# Designing a minibinder for a Hyphomicrobiales alpha/beta hydrolase

Target, an alpha/beta hydrolase from Hyphomicrobiales: MPEYTDENGFLHRDLAFSYRLFRPADASGECLFVLHGSGVDETTLMPLARQIAPRATLVAARGRIAQEDGFRWFERITPTRFEQESILTETAAFAAFVAEAAKRHTFDLARATFLGYSNGANLVSSLMLLHPGLVERAALLRPMPVLDEVPATDLTGTKALIIAGAADVTYAPFAPALVTLLSRHGAEIDARIVPSGHEFGDPDAAIVRQWLAASDA

Starting binder: MLTAEDLEAIFRTFDRIEDGIEAIFEVAARWAAKFAVTRYNIKDSDGVYVVDFSWDGGEATITVDLEARTATVEHDGRTSTKPLDELE

Modelled complex:
């Protein structure tokens, strides 16, 4: 298939979100949904994703809101305040996209993990809270809570890894609130701190890879 | 190691911040920077927050009781409790 010849996969535009699909030669049947940060595109996390899950089929989605030369997942008011209707609209659209992609490409969502960075991590946490049961496993890099109103929801059976950056002075202070929020709703949370700022890198990759291996046991 | 100065800085943070989650939030960030904390866990019940911090070679527990307005730090088998309204 032409869409599997590129290291980043072929760009598909046949669903509500544009996405790249990458299937490694020795695919395990696991799937990794990959959600990029603000102002970039769906390719930017793919090297990290291949490093942490080299046998997973990657679904790297693109946010639908233009920002500079790239994209974001929902509208921003300030660096730490977000337009609530945009979050609700885009989260619902992404939930539908996940279901449609799984049907089209025959993904087993019980074997899926969601990897998000910054704005992408915040869409994943919104997906968990607004559409419980869809996300069974999530790795959230540099997240913060973004919903002004959180619905009554049950996250029993959901596992999440949350990685804050110790030098991420703007966003790291919000990570404990997200940990508490998800835990109160029943999620099993593994909360980590790396010495980095907002940027992700090798320390994050190592932690996520180890966490995924432990979760398979 | 936790010093008396470290404990004073922690208590001043809680005295300044009235929301327990926001206070834990700020302490976790400051602790991570000072002690190279790599992992933490937060449990809460009825306005009591128990936060475990761990790093290479160490661990500490902070218990914040927002109703009693006290903070307790446990480290190296020692326990220190202070009212949140005091600066020392």
């Amino acid at each position: 298939m032409p869409e599997y010849t590129d290291e980043n996969g072929f760009l598909h535009r046949d669903l509500a979100f544009s996405y790249r699909l990458f299937r490694p030669a020795d695919a395990s049947g696991e799937c990794l949904f990959v959600l990029h940060g603000s102002g970039v595109d769906e390719t930017t996390l793919m090297p990290l994703a291949r490093q942490i899950a080299p046998r997973a089929t990657l679904v790297a989605a693109r946010g639908r809101i233009a920002q500079e030369d790239g994209f974001r997942w929902f509208e921003r008011i300030t660096p730490t305040r977000f337009e609530q209707e945009s979050i609700l609209t885009e989260t619902a659209a992404f939930a539908a996209f996940v279901a449609e992609a799984a049907k089209r490409h025959t993904f087993d969502l019980a074997r899926a993990t969601f990897l998000g960075y910054s704005n992408g991590a915040n869409l994943v946490s919104s997906l968990m809270l607004l559409h419980p049961g869809l996300v069974e496993r999530a790795a959230l890099l540099r997240p913060m809570p973004v919903l002004d109103e959180v619905p009554a929801t049950d996250l029993t059976g959901t596992k999440a890894l949350i990685i804050a950056g110790a030098a991420d002075v703007t966003y790291a202070p919000f990570a404990p609130a997200l940990v508490t929020l998800l835990s109160r709703h029943g999620a099993e949370i593994d909360a980590r701190i790396v010495p980095s700022g907002h940027e992700f890198g090798d320390p994050d990759a190592a932690i996520v890879r180890q966490w995924l291996a432990a979760s398979d046991a | 190691m936790l010093t008396a100065e470290d404990l004073e800085a922690i208590f001043r943070t809680f005295d300044r911040i009235e929301d327990g989650i926001e206070a834990i939030f700020e302490v976790a960030a400051r602790w991570a920077a000072k002690f190279a904390v790599t992992r933490y866990n937060i449990k809460d019940s009825d306005g009591v927050y128990v936060v475990d911090f761990s790093w290479d070679g160490g661990e500490a527990t902070i218990t914040v009781d927002l109703e009693a307005r006290t903070a307790t730090v446990e480290h190296d088998g020692r326990t220190s409790t202070k009212p949140l309204d005091e600066l020392e």

All structures and effects on binding below are computational predictions, not measurements.

## Step 1

Q: Binder I21, in helix 2, rests against target A177, while D52, in strand 2, has no steady target contact. Does I21H/D52N favor predicted binding or disfavor it?

A: It strongly favors it, and the variant becomes the parent sequence for further mutations. H21 packs against target P176, A177 and T180 and hydrogen-bonds to T180, which isoleucine's side chain cannot do. N52 stays off the target, so histidine is the likelier cause, though it is not tested alone.

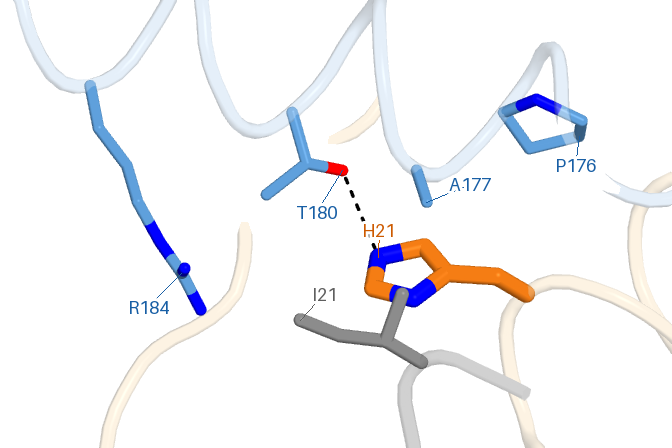
I21H near target P176, A177, T180 and R184, with the old side chain gray, the new one orange and target residues blue. Dashes in these pictures mark polar contacts in a single prediction; the text follows the consensus of the predictions, so the two can differ.

## Step 2

Q: Binder A29 (helix 2) touches target A166, A36 (loop) grazes I193 and P195, and D44 (strand 1) forms a salt bridge with R184. What does A29E/A36K/D44L do to predicted binding?

A: It impairs it severely, so the parent sequence stays. The pose shifts: E29 meets target P176, K36 makes no steady contact, and L44 only brushes S183, R184 and G186. Losing the salt bridge, along with H21's hydrogen bond and nearby packing, may explain the drop.

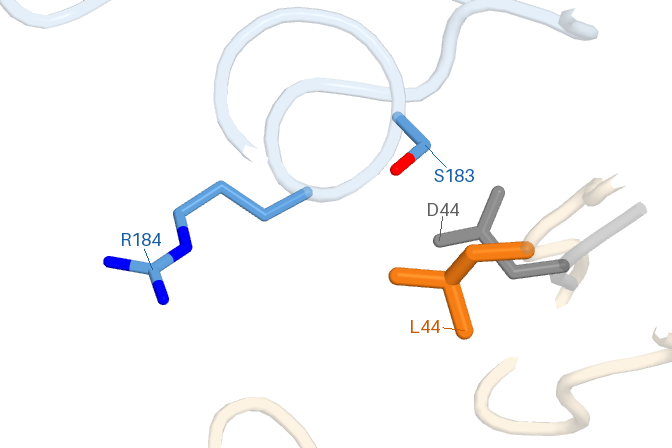
D44L near target S183 and R184, with the old binder overlaid on the new pose.

## Step 3

Q: Binder A28 and A32, in helix 2, both touch target I193, and D44 pairs with R184. Is predicted binding diminished in the A28L/A32Q/D44E variant?

A: No, it is enhanced, and this becomes the parent sequence. Q32 spans target A166, I193 and P195, whereas L28 just grazes P176 and I193, and E44 grazes R184. Glutamine's longer reach may help, but the three effects cannot be separated.

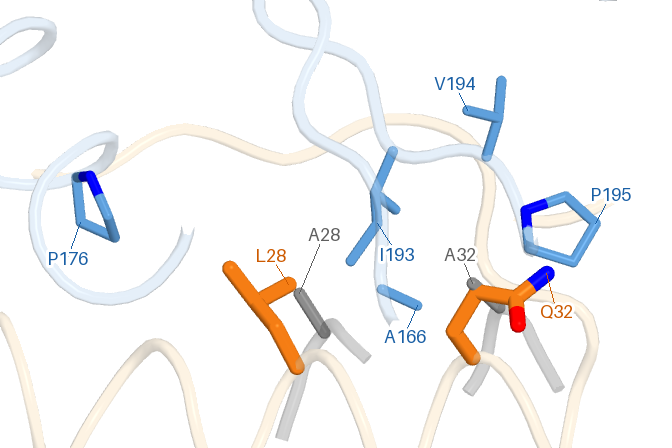
A32Q and A28L near target A166, P176, I193, V194 and P195.

## Step 4

Q: Neither binder E8 (helix 1) nor I24 (helix 2) steadily touches the target in this model. Does E8L/I24A favor predicted binding or disfavor it?

A: It strongly disfavors it, and both mutations are dropped. Neither new residue reaches the target, and small contact changes elsewhere offer no clear explanation. The binder's own packing may suffer.

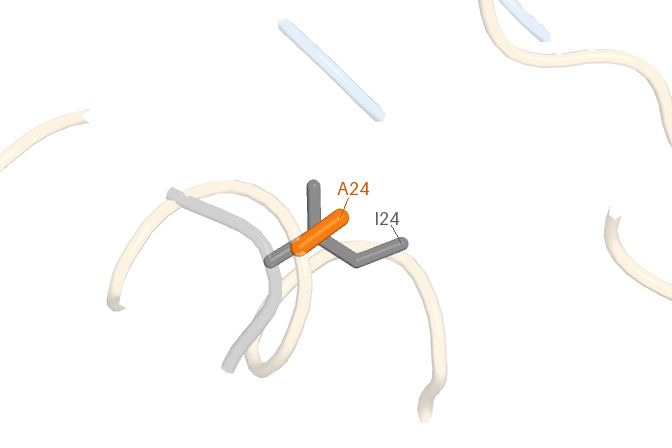
I24A, with no target residue close enough to draw.

## Step 5

Q: Binder L28 grazes target P176 and I193. In strand 1, R39 forms a salt bridge with target D190 and lies against the like-charged R192, while Y40 packs against V179, A191 and R192 and makes a backbone hydrogen bond with A191. How does L28W/R39G/Y40W affect predicted binding?

A: It impairs it greatly, leaving no reliable pose, and the parent sequence stands. Two tryptophans may crowd the interface, while glycine removes the charge pair and tends to destabilize strands.

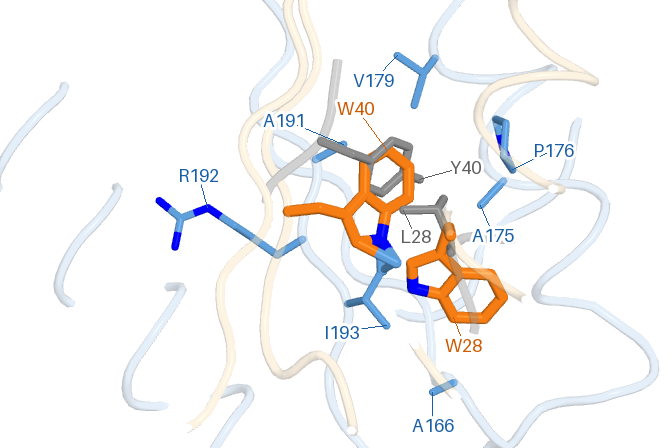
Y40W and L28W near target P176, V179, A191, R192 and I193.

## Step 6

Q: Binder Y40 lies against target V179, A191 and R192. Is predicted binding diminished in the Y40R variant?

A: Yes, sharply, and Y40 is retained. No dependable pose emerges. This single mutation shows that the position matters, probably because tyrosine's ring fits a largely nonpolar patch that suits a flexible, charged side chain poorly.

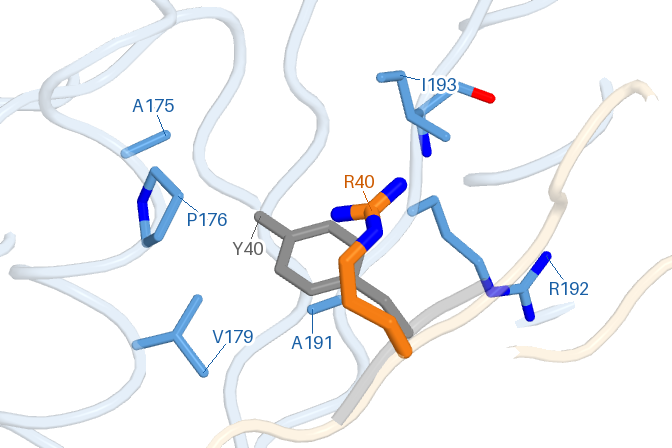
Y40R overlaid on the parent pose, near target P176, V179, A191 and R192.

## Step 7

Q: Further along strand 1 from Y40, which covers target V179, binder I42 touches target P176. Does Y40D/I42A favor predicted binding or disfavor it?

A: It heavily disfavors it and is discarded. The model cannot place the binder with confidence. Both mutations remove nonpolar surface, and aspartate would be costly to bury.

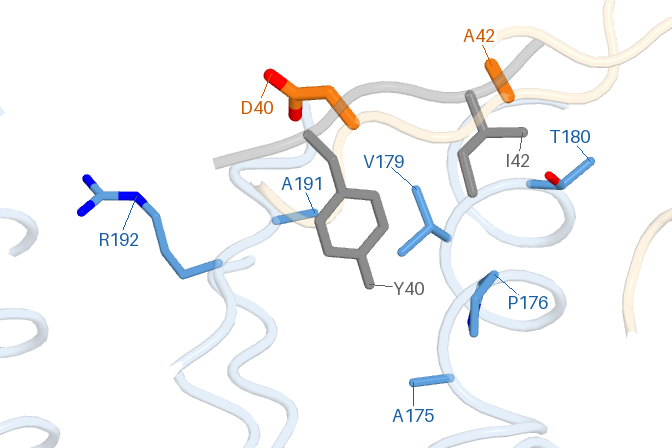
Y40D and I42A overlaid on the parent pose, near target P176, V179, T180 and A191.

## Step 8

Q: Binder E22 (helix 2) brushes target P173 and F174, Y40 covers V179, A191 and R192, and E44 brushes R184. What does E22K/Y40E/E44A do to predicted binding?

A: It impairs it severely, with no settled pose, so the parent sequence stays. Another charge in place of Y40 is a plausible cause, though the other mutations may contribute.

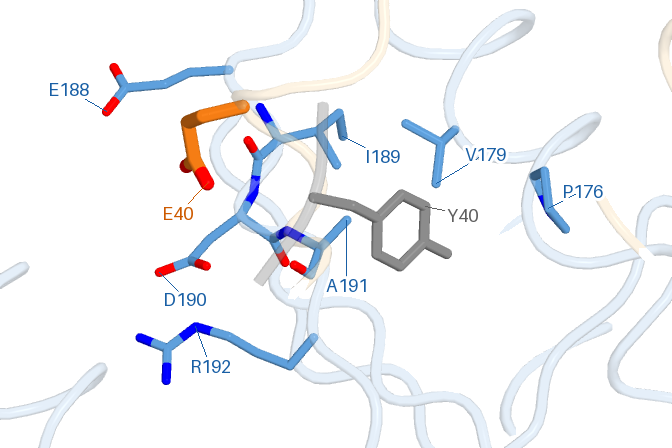
Y40E overlaid on the parent pose, near target V179, D190, A191 and R192.

## Step 9

Q: Binder E22 lightly touches target P173 and F174, as L28 does P176 and I193, and E44 does R184. Is predicted binding diminished in the E22Q/L28F/E44Y variant?

A: Yes, greatly, and none is kept. Q22 keeps the same light contacts, F28 meets target I193 and Y44 meets T180. However, binder F25 loses target P176, and Q32 loses I193 and P195. The ring at 28 may displace its neighbors, and losing the acid at 44 may add to the cost.

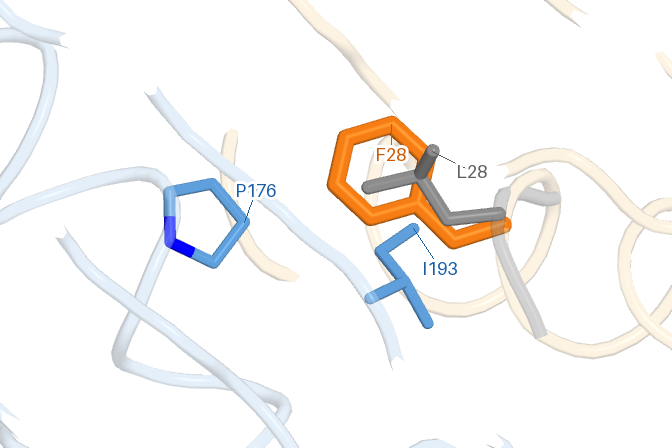
L28F near target P176 and I193.

## Step 10

Q: Binder V27 (helix 2) has no steady target contact, and V37 (loop) skims target I193. Does V27K/V37T favor predicted binding or disfavor it?

A: It strongly disfavors it and is set aside. No trustworthy pose results, which the sparse original contacts do not explain. Lysine might disturb the binder's own packing.

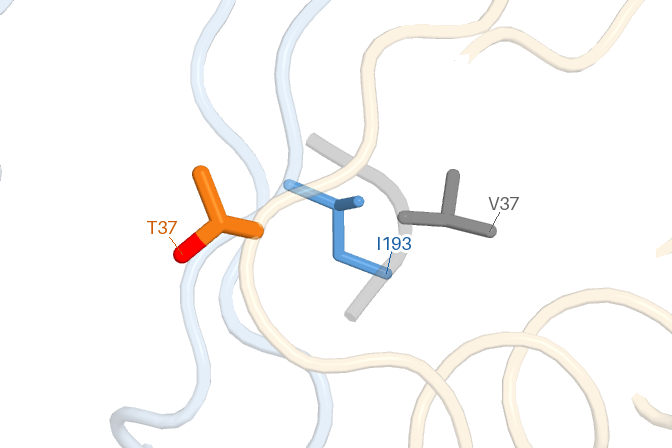
V37T overlaid on the parent pose, near target I193.

## Step 11

Q: Binder A36 now has no steady target contact, V37 skims target I193, and T38 (strand 1) makes a backbone hydrogen bond with I193. How does A36G/V37T/T38V affect predicted binding?

A: It enhances it, giving a new parent sequence. G36 stays off the target, T37 touches target V194, and V38 keeps the hydrogen bond while packing against I193. Valine is nonpolar and suits strands, so it may fit here, though no mutation is isolated. V37T is tolerated in this setting, pointing toward V27K as the problem in step 10.

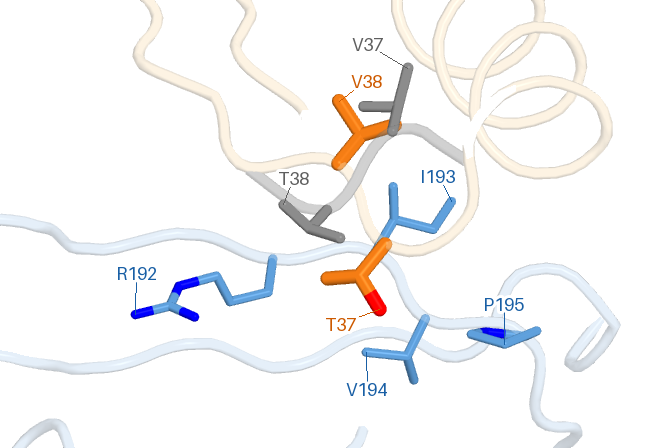
T38V and V37T near target R192, I193, V194 and P195.

## Step 12

Q: Binder F25 (helix 2) covers target A172, P173, P176 and I193, and Q32 touches A166, I193, V194 and P195. E44 now forms a salt bridge with target R184. Is predicted binding diminished in the F25W/Q32L/E44Y variant?

A: Yes, by a wide margin, so the parent sequence stands. W25 additionally reaches target A164 and A166, but L32 loses P195, and Y44 rests against T180 and R184 without a charge pair. Binder T37, V38 and Y40 also lose some packing. These losses may outweigh the larger ring's coverage.

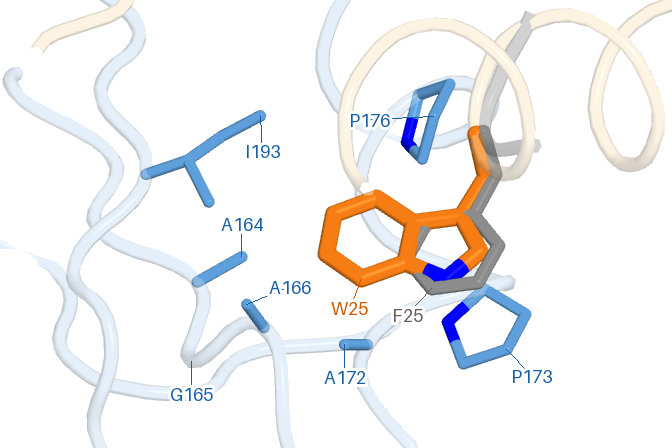
F25W near target A164, A166, A172, P173, P176 and I193.

## Step 13

Q: Binder G20, at helix 2, makes no steady target contact. Does G20V favor predicted binding or disfavor it?

A: It favors it, and V20 joins the parent sequence. Valine also stays off the target, so contacts do not explain the gain. Replacing flexible glycine may steady the helix carrying H21.

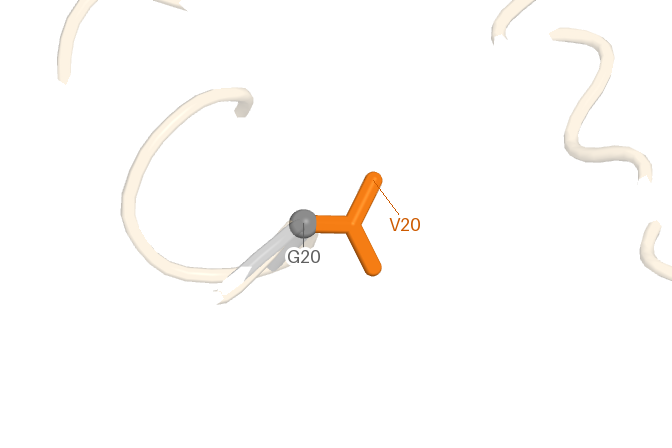
G20V, with no target residue close enough to draw.

## Step 14

Q: Binder F25 covers target A172, P173, P176 and I193, L28 touches I193, and R39 pairs with D190 beside R192. What does F25V/L28I/R39E do to predicted binding?

A: It impairs it greatly and is dropped. The pose becomes uncertain. Glutamate could repel target D190, and two beta-branched residues may strain the helix.

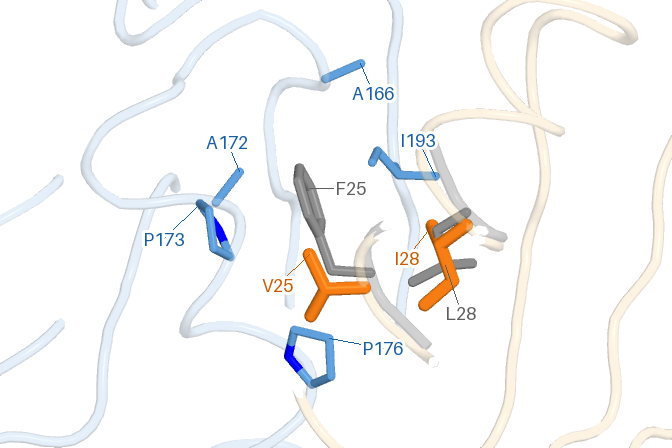
F25V and L28I overlaid on the parent pose, near target A172, P173, P176 and I193.

## Step 15

Q: Binder F25 lies over target A172, P173, P176 and I193, Y40 covers V179, A191 and R192, and Y49 (strand 2) brushes T180 and R184. Is predicted binding diminished in the F25V/Y40L/Y49D variant?

A: Yes, severely, and the parent sequence stays. No convincing pose is found. Leucine may not reproduce Y40's fit, but three aromatic rings go at once, so the cause is unclear.

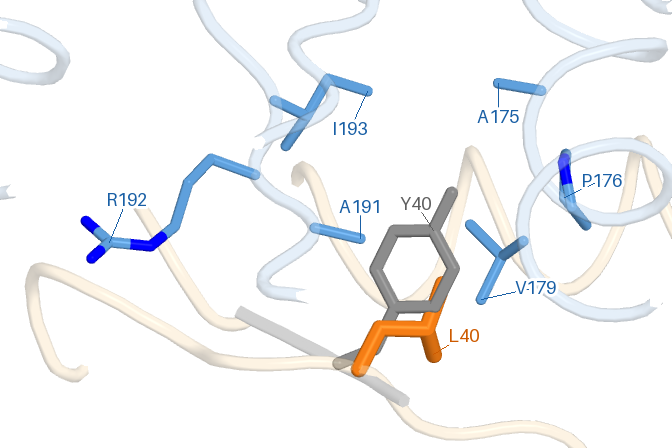
Y40L near target P176, V179, A191, R192 and I193.

## Step 16

Q: Binder F25 contacts target A172, P173, P176 and I193, while V38 packs against I193 and hydrogen-bonds to its backbone. Does F25A/V38I favor predicted binding or disfavor it?

A: Neither, it seems, and the parent sequence is retained. A25 still touches target P173 and P176, and I38 preserves both interactions with I193. The ring at 25 may be dispensable, unless the larger I38 compensates.

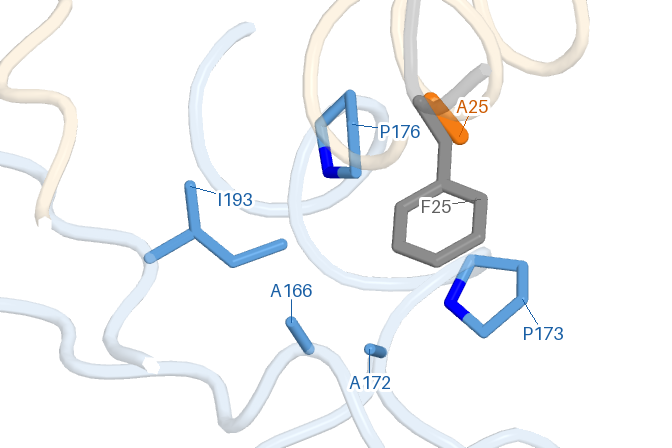
F25A near target A166, A172, P173, P176 and I193.

## What the predictions favor

The best design comes from step 13 and carries G20V/I21H/A28L/A32Q/A36G/V37T/T38V/D44E/D52N. Its interface is confidently modelled, and its predicted binding is far better than the starting binder's.

Final binder: MLTAEDLEAIFRTFDRIEDVHEAIFEVLARWQAKFGTVRYNIKESDGVYVVNFSWDGGEATITVDLEARTATVEHDGRTSTKPLDELE

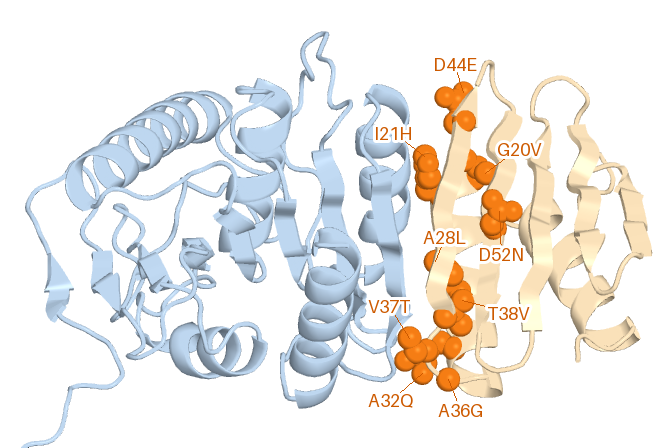
The final complex, with the target pale blue, the binder pale orange and side chains that differ from the start as orange spheres.

The predictions favor a binder strand that pairs with the target backbone at A191 and I193. Along it, they favor valine or isoleucine at 38, tyrosine at 40 and nonpolar I42 against target P176 and V179. R39 and an acid at 44 complement target D190 and R184. Y40 has the most direct support: every variant replacing it fares far worse, although only Y40R is tested alone.

On binder helix 2, they favor histidine at 21 to hydrogen-bond with target T180, nonpolar residues at 24, 25 and 28 over the P176 and I193 surface, and glutamine at 32 reaching toward P195. Valine is preferred to glycine at 20, despite making no steady target contact.

Avoid a charge at binder position 40. On the less certain evidence of combined mutations, also avoid losing R39 or the acid at 44, placing tryptophan at 25 or an aromatic ring at 28, and introducing E8L/I24A or V27K.